Researcher: The target is an acyl carrier protein from Sphingomonadales: MQPEAAKALIADHLAVGLDAVRDDACFASDLGADSLDMIELAMRFEEELDIAIDDNETEACETVRDALDLLTSKIVERKAA

The starting binder is a nanobody, numbered sequentially along its chain: QVQLVESGGGLVQAGGTLKLSCAASGSIADMNILAWYRQAPGKQRELVASIFSSGRIDYADSVKGRFTISKDNAENTLYLRMNSLKPEDTAVYYCKADRVVGIDAYEYWGQGTQVTVSS

Predicted starting complex, target first:
Amino acid sequence: MQPEAAKALIADHLAVGLDAVRDDACFASDLGADSLDMIELAMRFEEELDIAIDDNETEACETVRDALDLLTSKIVERKAA
Amino acid sequence: QVQLVESGGGLVQAGGTLKLSCAASGSIADMNILAWYRQAPGKQRELVASIFSSGRIDYADSVKGRFTISKDNAENTLYLRMNSLKPEDTAVYYCKADRVVGIDAYEYWGQGTQVTVSS
């Protein structure tokens, strides 16, 4: 998933402007996401990308950059046999 | 197509230091993940360290605090500095690069370099 598409999904789910979804934006303090929002975001990405995201991995994502890095590693894991 | 060539392996006594290099034939700045893996005889290949294009770095617990991954985009080279080496670090070390385009991932592997740590 391209970073732009991932950011659009984040912006849509959290009901924030796309311009607010910067790499360094914190989900909680900058985007207003709570624990349920993060679980729901993870589920949307799991469905969209056909990947698995553990609760530990979701909890480790403080910033948009953390989430983008996580998605990248999951895509690589999925393609590796 | 990117070719990766590792160097810097060899024989070293326990407690010693080695620095591995991985020279790429193309730009490493375009790679989403660069990594070092290792494979000891009779064991599965395992991740040692990785560096993301974002600058995030991850280490295996067994090497954390002893190994340092770094890269030089201008020289298209990935490095692994290994301090306080132990016999358990004996393995063939492989350089890996991953490029993600959309939902597709492309991986490139080096041929490996032997690291042997004697007690």

Where does it sit?

Modeller: Mainly along the target's C-terminal helix. The binder's CDR2 meets target Arg65, Asp69 and Ser73, and CDR1 rests on Thr72. CDR3 covers Ile75, Val76 and Lys79, and its backbone hydrogen-bonds to Met1 and Arg78. All structures and binding outcomes here are computed, not measured.

Researcher: How would changing the binder's Tyr106 to Asp affect engagement?

Modeller: Predicted engagement is about the same. Neither residue at this CDR3 position keeps a steady contact with the target, which probably explains why trading a ring for a charge matters so little. The starting design remains the parent sequence, the one that variants are built from and compared with.

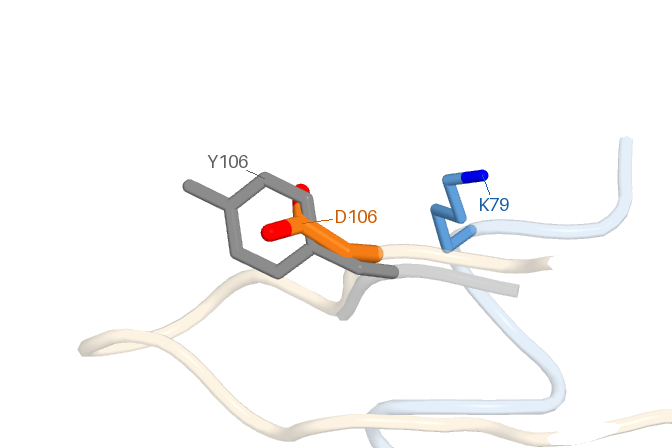
Tyr106 to Asp near target Lys79, with the old side chain gray, the new one orange and target residues blue. In every panel, a dashed line is a polar contact in that particular model; only those that persist from model to model count as bonds in the text.

Researcher: True or false: Phe52 to Val with Val101 to Phe makes a weaker binder.

Modeller: True, it is predicted to be far weaker, with no reliable bound arrangement. In CDR2, Phe52 lies against target Asp69 and Ser73, and valine may be too short to cover them. In CDR3, Val101 only grazes target Gln2, and a ring there might crowd the interface. Either could be responsible.

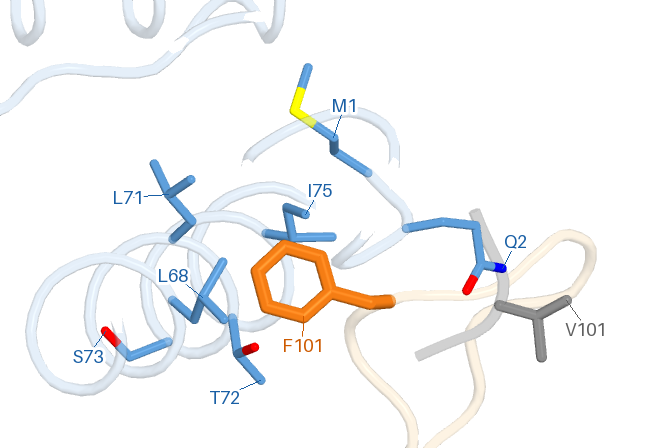
Val101 to Phe, overlaid on the parent's pose, with target Met1, Gln2, Thr72 and Ile75.

Researcher: Tell me whether the variant with Arg56 to Ile and Val100 to Gln gains or loses affinity.

Modeller: It loses much of its predicted affinity. Arg56 in CDR2 rests against target Asp69, a natural partner for a positive side chain, while Val100 in CDR3 makes a hydrophobic contact with target Ile75. Both matches plausibly suffer, and the model cannot place this variant with confidence.

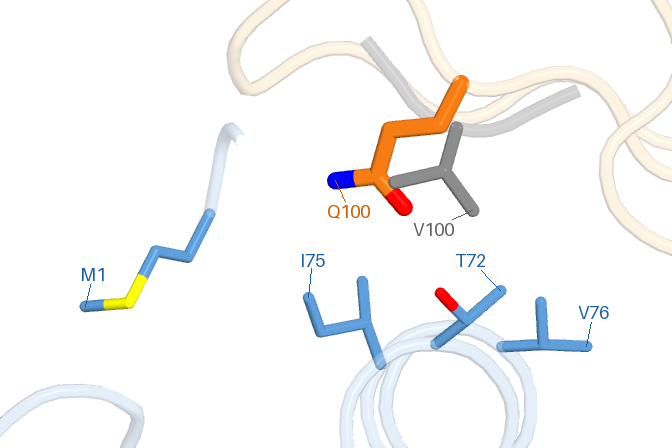
Val100 to Gln, overlaid on the parent's pose, with target Thr72, Ile75 and Val76.

Researcher: Does the variant with Gly102 to His and Ile103 to Pro lose affinity?

Modeller: Yes, the predicted loss is large, and no convincing complex forms. Both CDR3 residues hydrogen-bond through their backbone, Gly102 to the backbone of target Met1 and Ile103 to target Arg78. Removing glycine's flexibility or adding proline's rigid ring could distort the loop that presents those bonds.

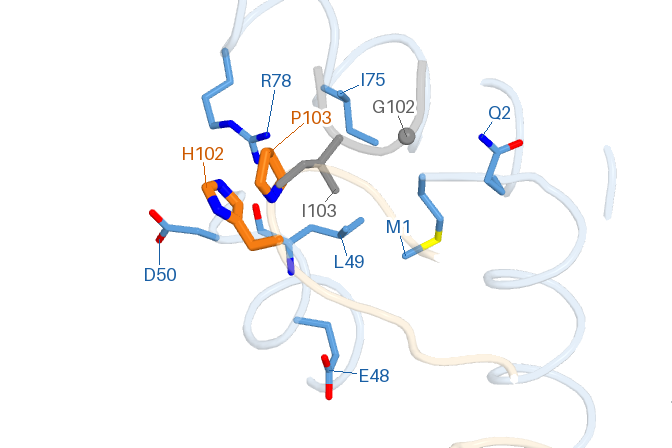
Gly102 to His and Ile103 to Pro, with target Met1, Leu49 and Arg78.

Researcher: Do Ile33 to Gly and Phe52 to Arg improve complementarity?

Modeller: No, modelled binding is much worse, without a dependable pose. Glycine removes the CDR1 side chain that touches target Thr72. Arginine might seem suited to target Asp69, but it replaces a flat ring with a flexible charged chain. The two effects cannot be separated.

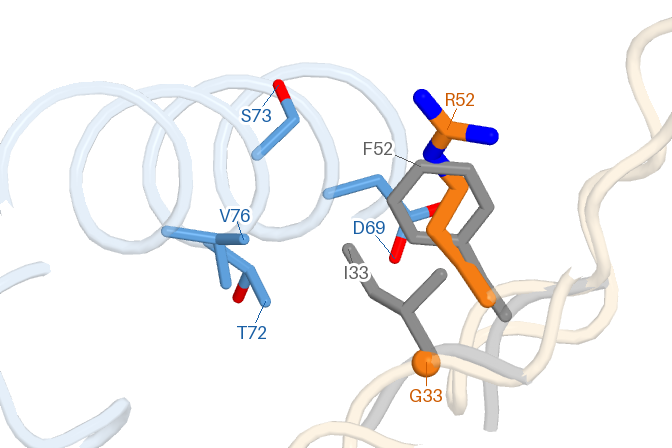
Ile33 to Gly and Phe52 to Arg, overlaid on the parent's pose, with target Asp69, Thr72 and Ser73.

Researcher: How would Ser54 to Phe change engagement?

Modeller: It strengthens predicted engagement. Serine at this CDR2 position touches target Arg65 and hydrogen-bonds to Asp69. Phenylalanine spreads across target Pro3, Asp23, Arg65, Leu68 and Asp69, and hydrogen-bonds to Asp69 through its backbone. The binder's Gly55 and Arg56 also gain backbone bonds to Asp69, and its Ile33 reaches target Val76. The ring seems to cover surface that serine leaves open, settling the loop around the aspartate. This becomes the parent sequence.

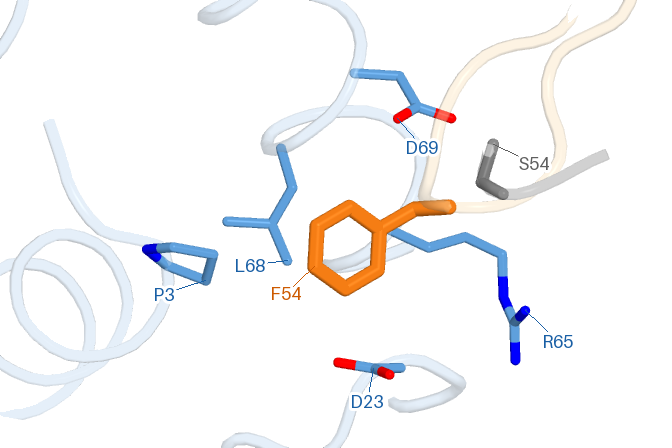
Ser54 to Phe, with target Pro3, Asp23, Arg65, Leu68 and Asp69.

Researcher: True or false: Gly102 to Ala with Ile103 to Leu weakens binding.

Modeller: True, predicted binding falls sharply, and the placement becomes uncertain. In this parent, Ile103 touches target Leu49 while keeping its backbone bond to Arg78, and Gly102 still pairs with target Met1. Even these conservative substitutions fare badly, suggesting that the loop needs glycine's backbone freedom, isoleucine's shape, or both.

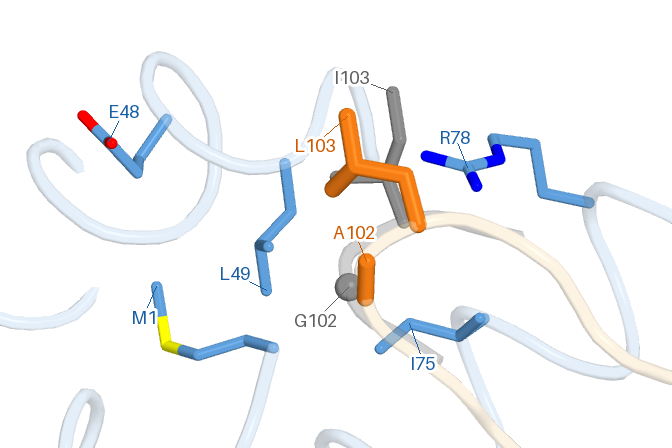
Gly102 to Ala and Ile103 to Leu, with target Met1, Leu49 and Arg78.

Researcher: Does affinity rise or fall with Ile33 to Ala and Phe54 to Ser?

Modeller: It is predicted to fall steeply, with no trustworthy pose. Serine gives up the ring's broad contact, and alanine is probably too short to replace Ile33 against target Thr72 and Val76. The starting design docks with Ser54, so the smaller residue at 33 likely contributes.

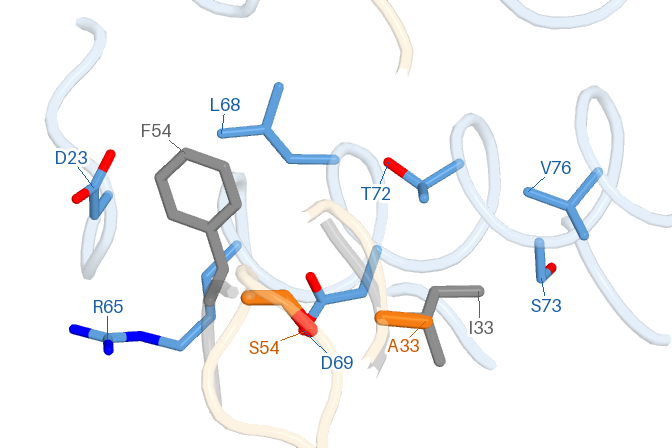
Ile33 to Ala and Phe54 to Ser, overlaid on the parent's pose, with target Arg65, Asp69, Thr72 and Val76.

Researcher: Does the variant with Ile33 to Pro and Phe54 to Thr lose affinity?

Modeller: Yes, heavily, according to the prediction, which finds no clear docking. Proline could bend the CDR1 backbone beside target Thr72, and threonine is unlikely to span the patch from target Pro3 to Leu68 as Phe54 does.

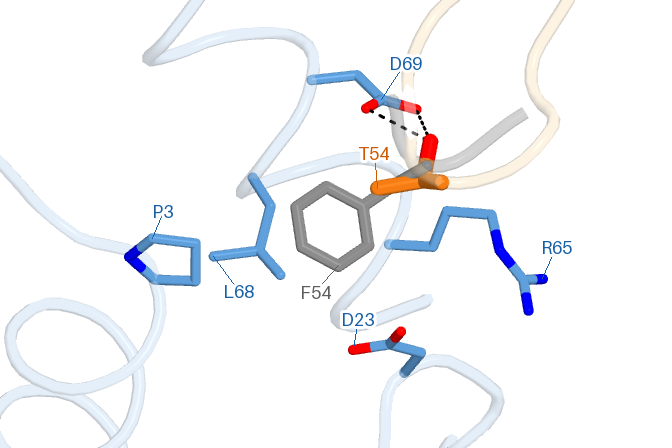
Phe54 to Thr, with target Pro3, Arg65, Leu68 and Asp69.

Researcher: Do Ile33 to Trp and Phe54 to Leu give a better fit?

Modeller: No, computed binding is far worse, and the pose is unresolved. Tryptophan may be too bulky against target Thr72 and Val76. Leucine keeps position 54 hydrophobic but lacks the flat face, though this pairing cannot tell us how it would fare alone.

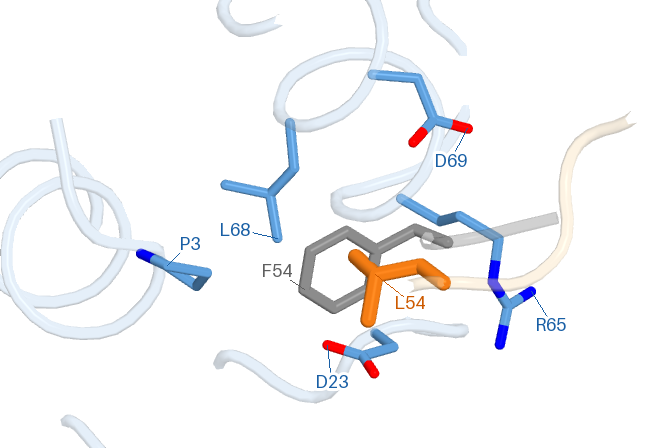
Phe54 to Leu, with target Pro3, Arg65, Leu68 and Asp69.

Researcher: What happens to engagement with Gly55 to Ile and Val101 to Phe?

Modeller: It weakens greatly in the model, leaving no credible complex. Gly55 bonds to target Asp69 through its backbone, and a branched residue could strain that CDR2 turn. Phenylalanine at 101, replacing a faint contact with target Gln2, has now appeared in two poor variants, but never by itself.

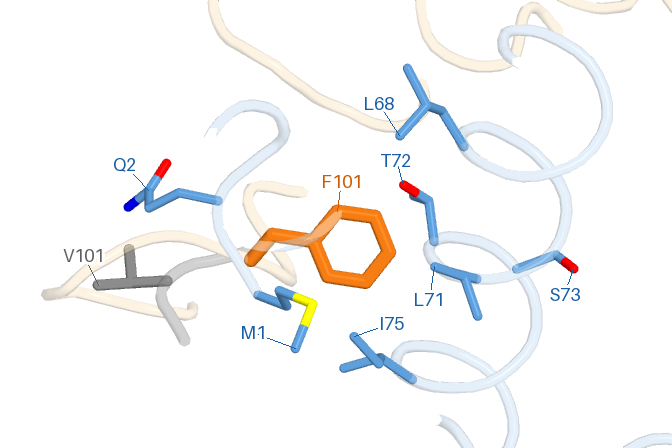
Val101 to Phe, overlaid on the parent's pose, with target Met1, Gln2, Thr72 and Ile75.

Researcher: True or false: Arg56 to His makes a weaker binder.

Modeller: True, this substitution alone is predicted to weaken binding severely, and the pose becomes unreliable. Arg56 lies along target Asp69 and bonds to it through the backbone. Histidine could in principle keep that bond, so its shorter reach and mostly neutral charge are the likelier problems. The earlier isoleucine lacks reach and charge too.

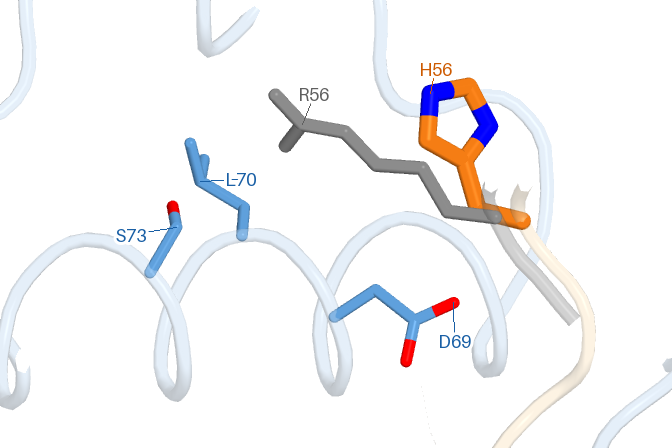
Arg56 to His, with target Asp69, Leu70 and Ser73.

Researcher: Tell me whether Ser53 to Arg with Asp98 to Ser gains or loses affinity.

Modeller: It gains predicted affinity, though the contacts hardly explain why. In CDR2, Ser53 only brushes target Asp69, and arginine only brushes Asp69 and Pro3. In CDR3, Asp98 touches target Val76, whereas serine has no steady partner. The binder's Phe52 adds a contact with target Thr72. Removing a charge beside a hydrophobic residue may help, as may adding positive charge near Asp69. Both substitutions enter the parent sequence.

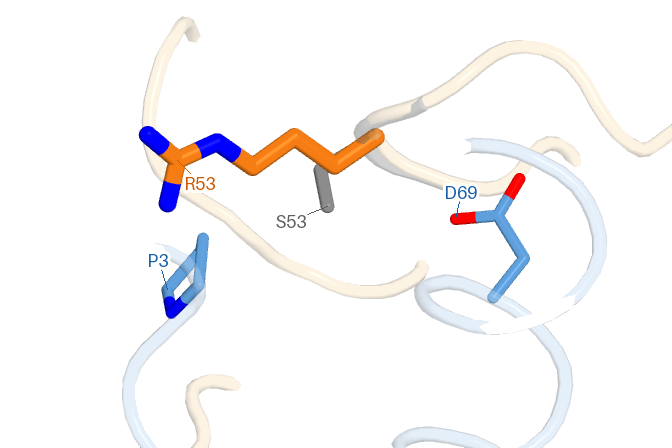
Ser53 to Arg, with target Pro3 and Asp69.

Researcher: Does the Phe52 to Trp variant lose affinity?

Modeller: Yes, a great deal is lost in the prediction, along with any well-defined pose. Phe52 now fits against target Asp69, Thr72 and Ser73. Tryptophan is also aromatic, so size and shape appear to matter here, consistent with the poor variants containing valine or arginine.

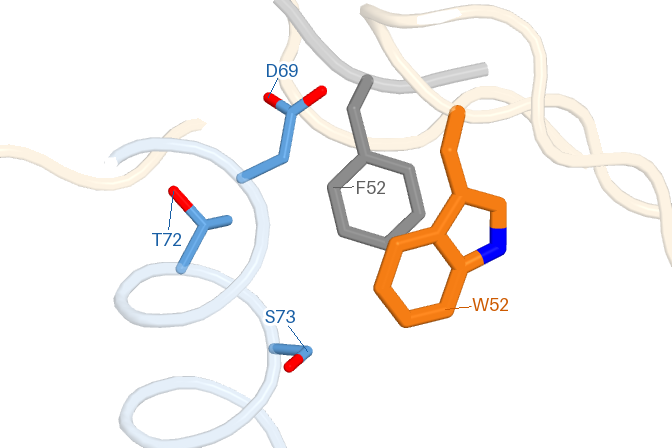
Phe52 to Trp, with target Asp69, Thr72 and Ser73.

Researcher: Does Gly55 to Lys improve complementarity?

Modeller: No, predicted binding is much poorer, with no settled placement. A positive charge near target Asp69 sounds attractive, but Gly55 makes its bond with the backbone. The turn probably needs a conformation that glycine adopts easily, which would also fit the variant with isoleucine here.

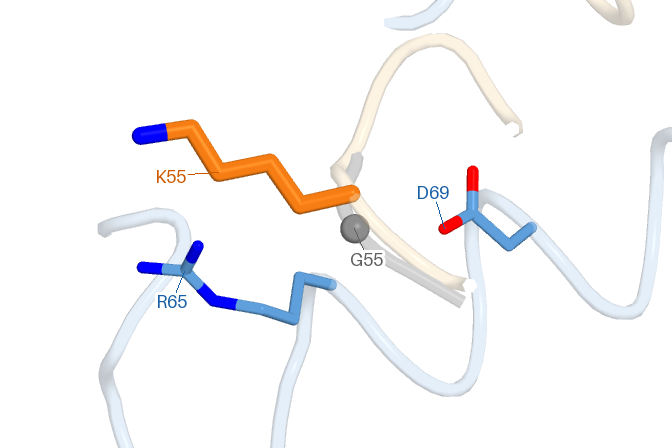
Gly55 to Lys, with target Arg65 and Asp69.

Researcher: How would Asn32 to Arg with Phe54 to Asn change engagement?

Modeller: Modelled engagement drops sharply, and the docking is doubtful. Asn32 in CDR1 sits against target Thr72, where arginine may be too long. Asparagine at 54 offers a small polar group in place of the ring covering target Pro3 and Leu68. Either or both could account for the drop.

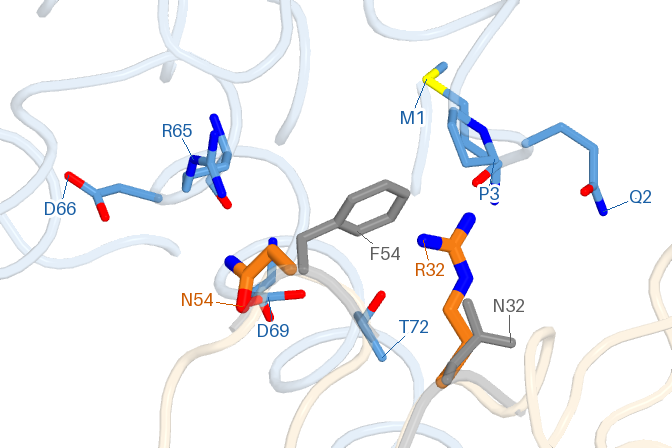
Asn32 to Arg and Phe54 to Asn, overlaid on the parent's pose, with target Pro3, Arg65, Asp69 and Thr72.

Researcher: True or false: Asn32 to Gln with Val100 to Tyr weakens binding.

Modeller: True, it is expected to be far weaker, and no firm pose emerges. Both substitutions enlarge residues already touching the target, Asn32 at Thr72 and Val100 at Ile75. Crowding is a reasonable guess, though neither is isolated.

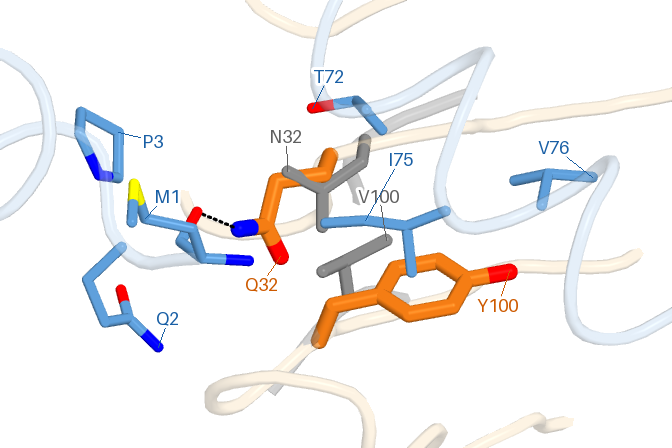
Asn32 to Gln and Val100 to Tyr, with target Thr72, Ile75 and Val76.

Researcher: Is affinity gained or lost with Ile33 to Thr and Glu107 to Phe?

Modeller: It is gained, in the prediction. Glu107 in CDR3 only skims target Val76, whereas phenylalanine lies against Val76, Lys79 and Ala80, whose nonpolar portions suit a ring. The binder's Asp104 also gains contact with target Lys79. Thr33 touches target Thr72 and Val76 more lightly than isoleucine does, but keeps its branching next to the backbone, perhaps why it is tolerated. The contacts point toward Phe107, though neither substitution appears alone. Both are kept.

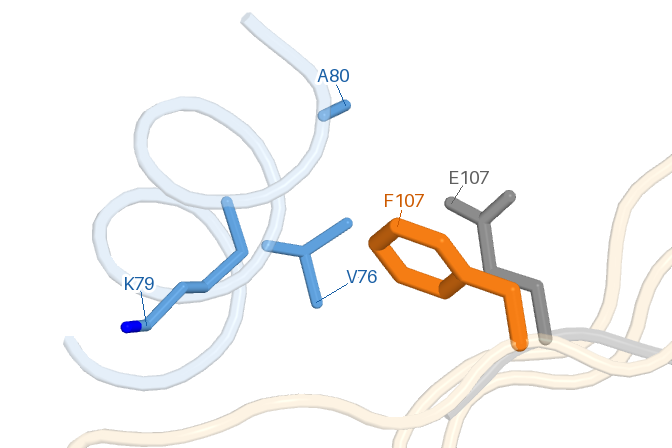
Glu107 to Phe, with target Val76, Lys79 and Ala80.

Researcher: Which design is best overall?

Modeller: That last variant, which ranks far above the start and has a confidently predicted interface. It carries Ile33 to Thr, Ser53 to Arg, Ser54 to Phe, Asp98 to Ser and Glu107 to Phe.

Its sequence is: QVQLVESGGGLVQAGGTLKLSCAASGSIADMNTLAWYRQAPGKQRELVASIFRFGRIDYADSVKGRFTISKDNAENTLYLRMNSLKPEDTAVYYCKASRVVGIDAYFYWGQGTQVTVSS

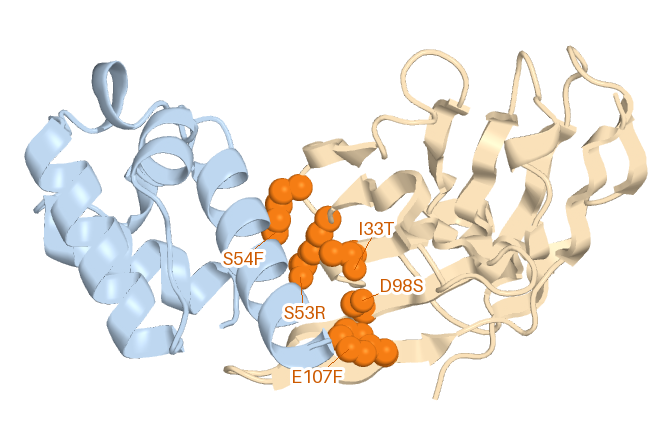
The final complex, with the target pale blue, the binder pale orange and side chains that differ from the start as orange spheres.

Researcher: What does this target want from a binder?

Modeller: The predictions favor a phenylalanine toward each end of the helix: Phe54 over target Pro3, Arg65 and Leu68, and Phe107, less directly established, over target Val76, Lys79 and Ala80. Between them, they favor Phe52 against the helix, Gly55 for the turn, and a long, positive Arg56, which lies along target Asp69 and hydrogen-bonds to Ser73 in the final model. The backbone of binder residues 54 to 56 holds Asp69.

In CDR3, the favored design keeps a compact Val100 on target Ile75, Gly102 and Ile103 for backbone bonds to target Met1 and Arg78, a small Ala105 against target Val76 and Lys79, and an acidic Asp104 in a salt bridge with Lys79. In CDR1, it keeps Asn32 on target Thr72, with isoleucine or threonine at 33.

The clearest things to avoid are a larger ring at 52, a side chain at 55 and a shorter, less charged residue at 56. Paired substitutions also caution against losing the ring at 54, enlarging 32, 100 or 101, and altering 102 and 103.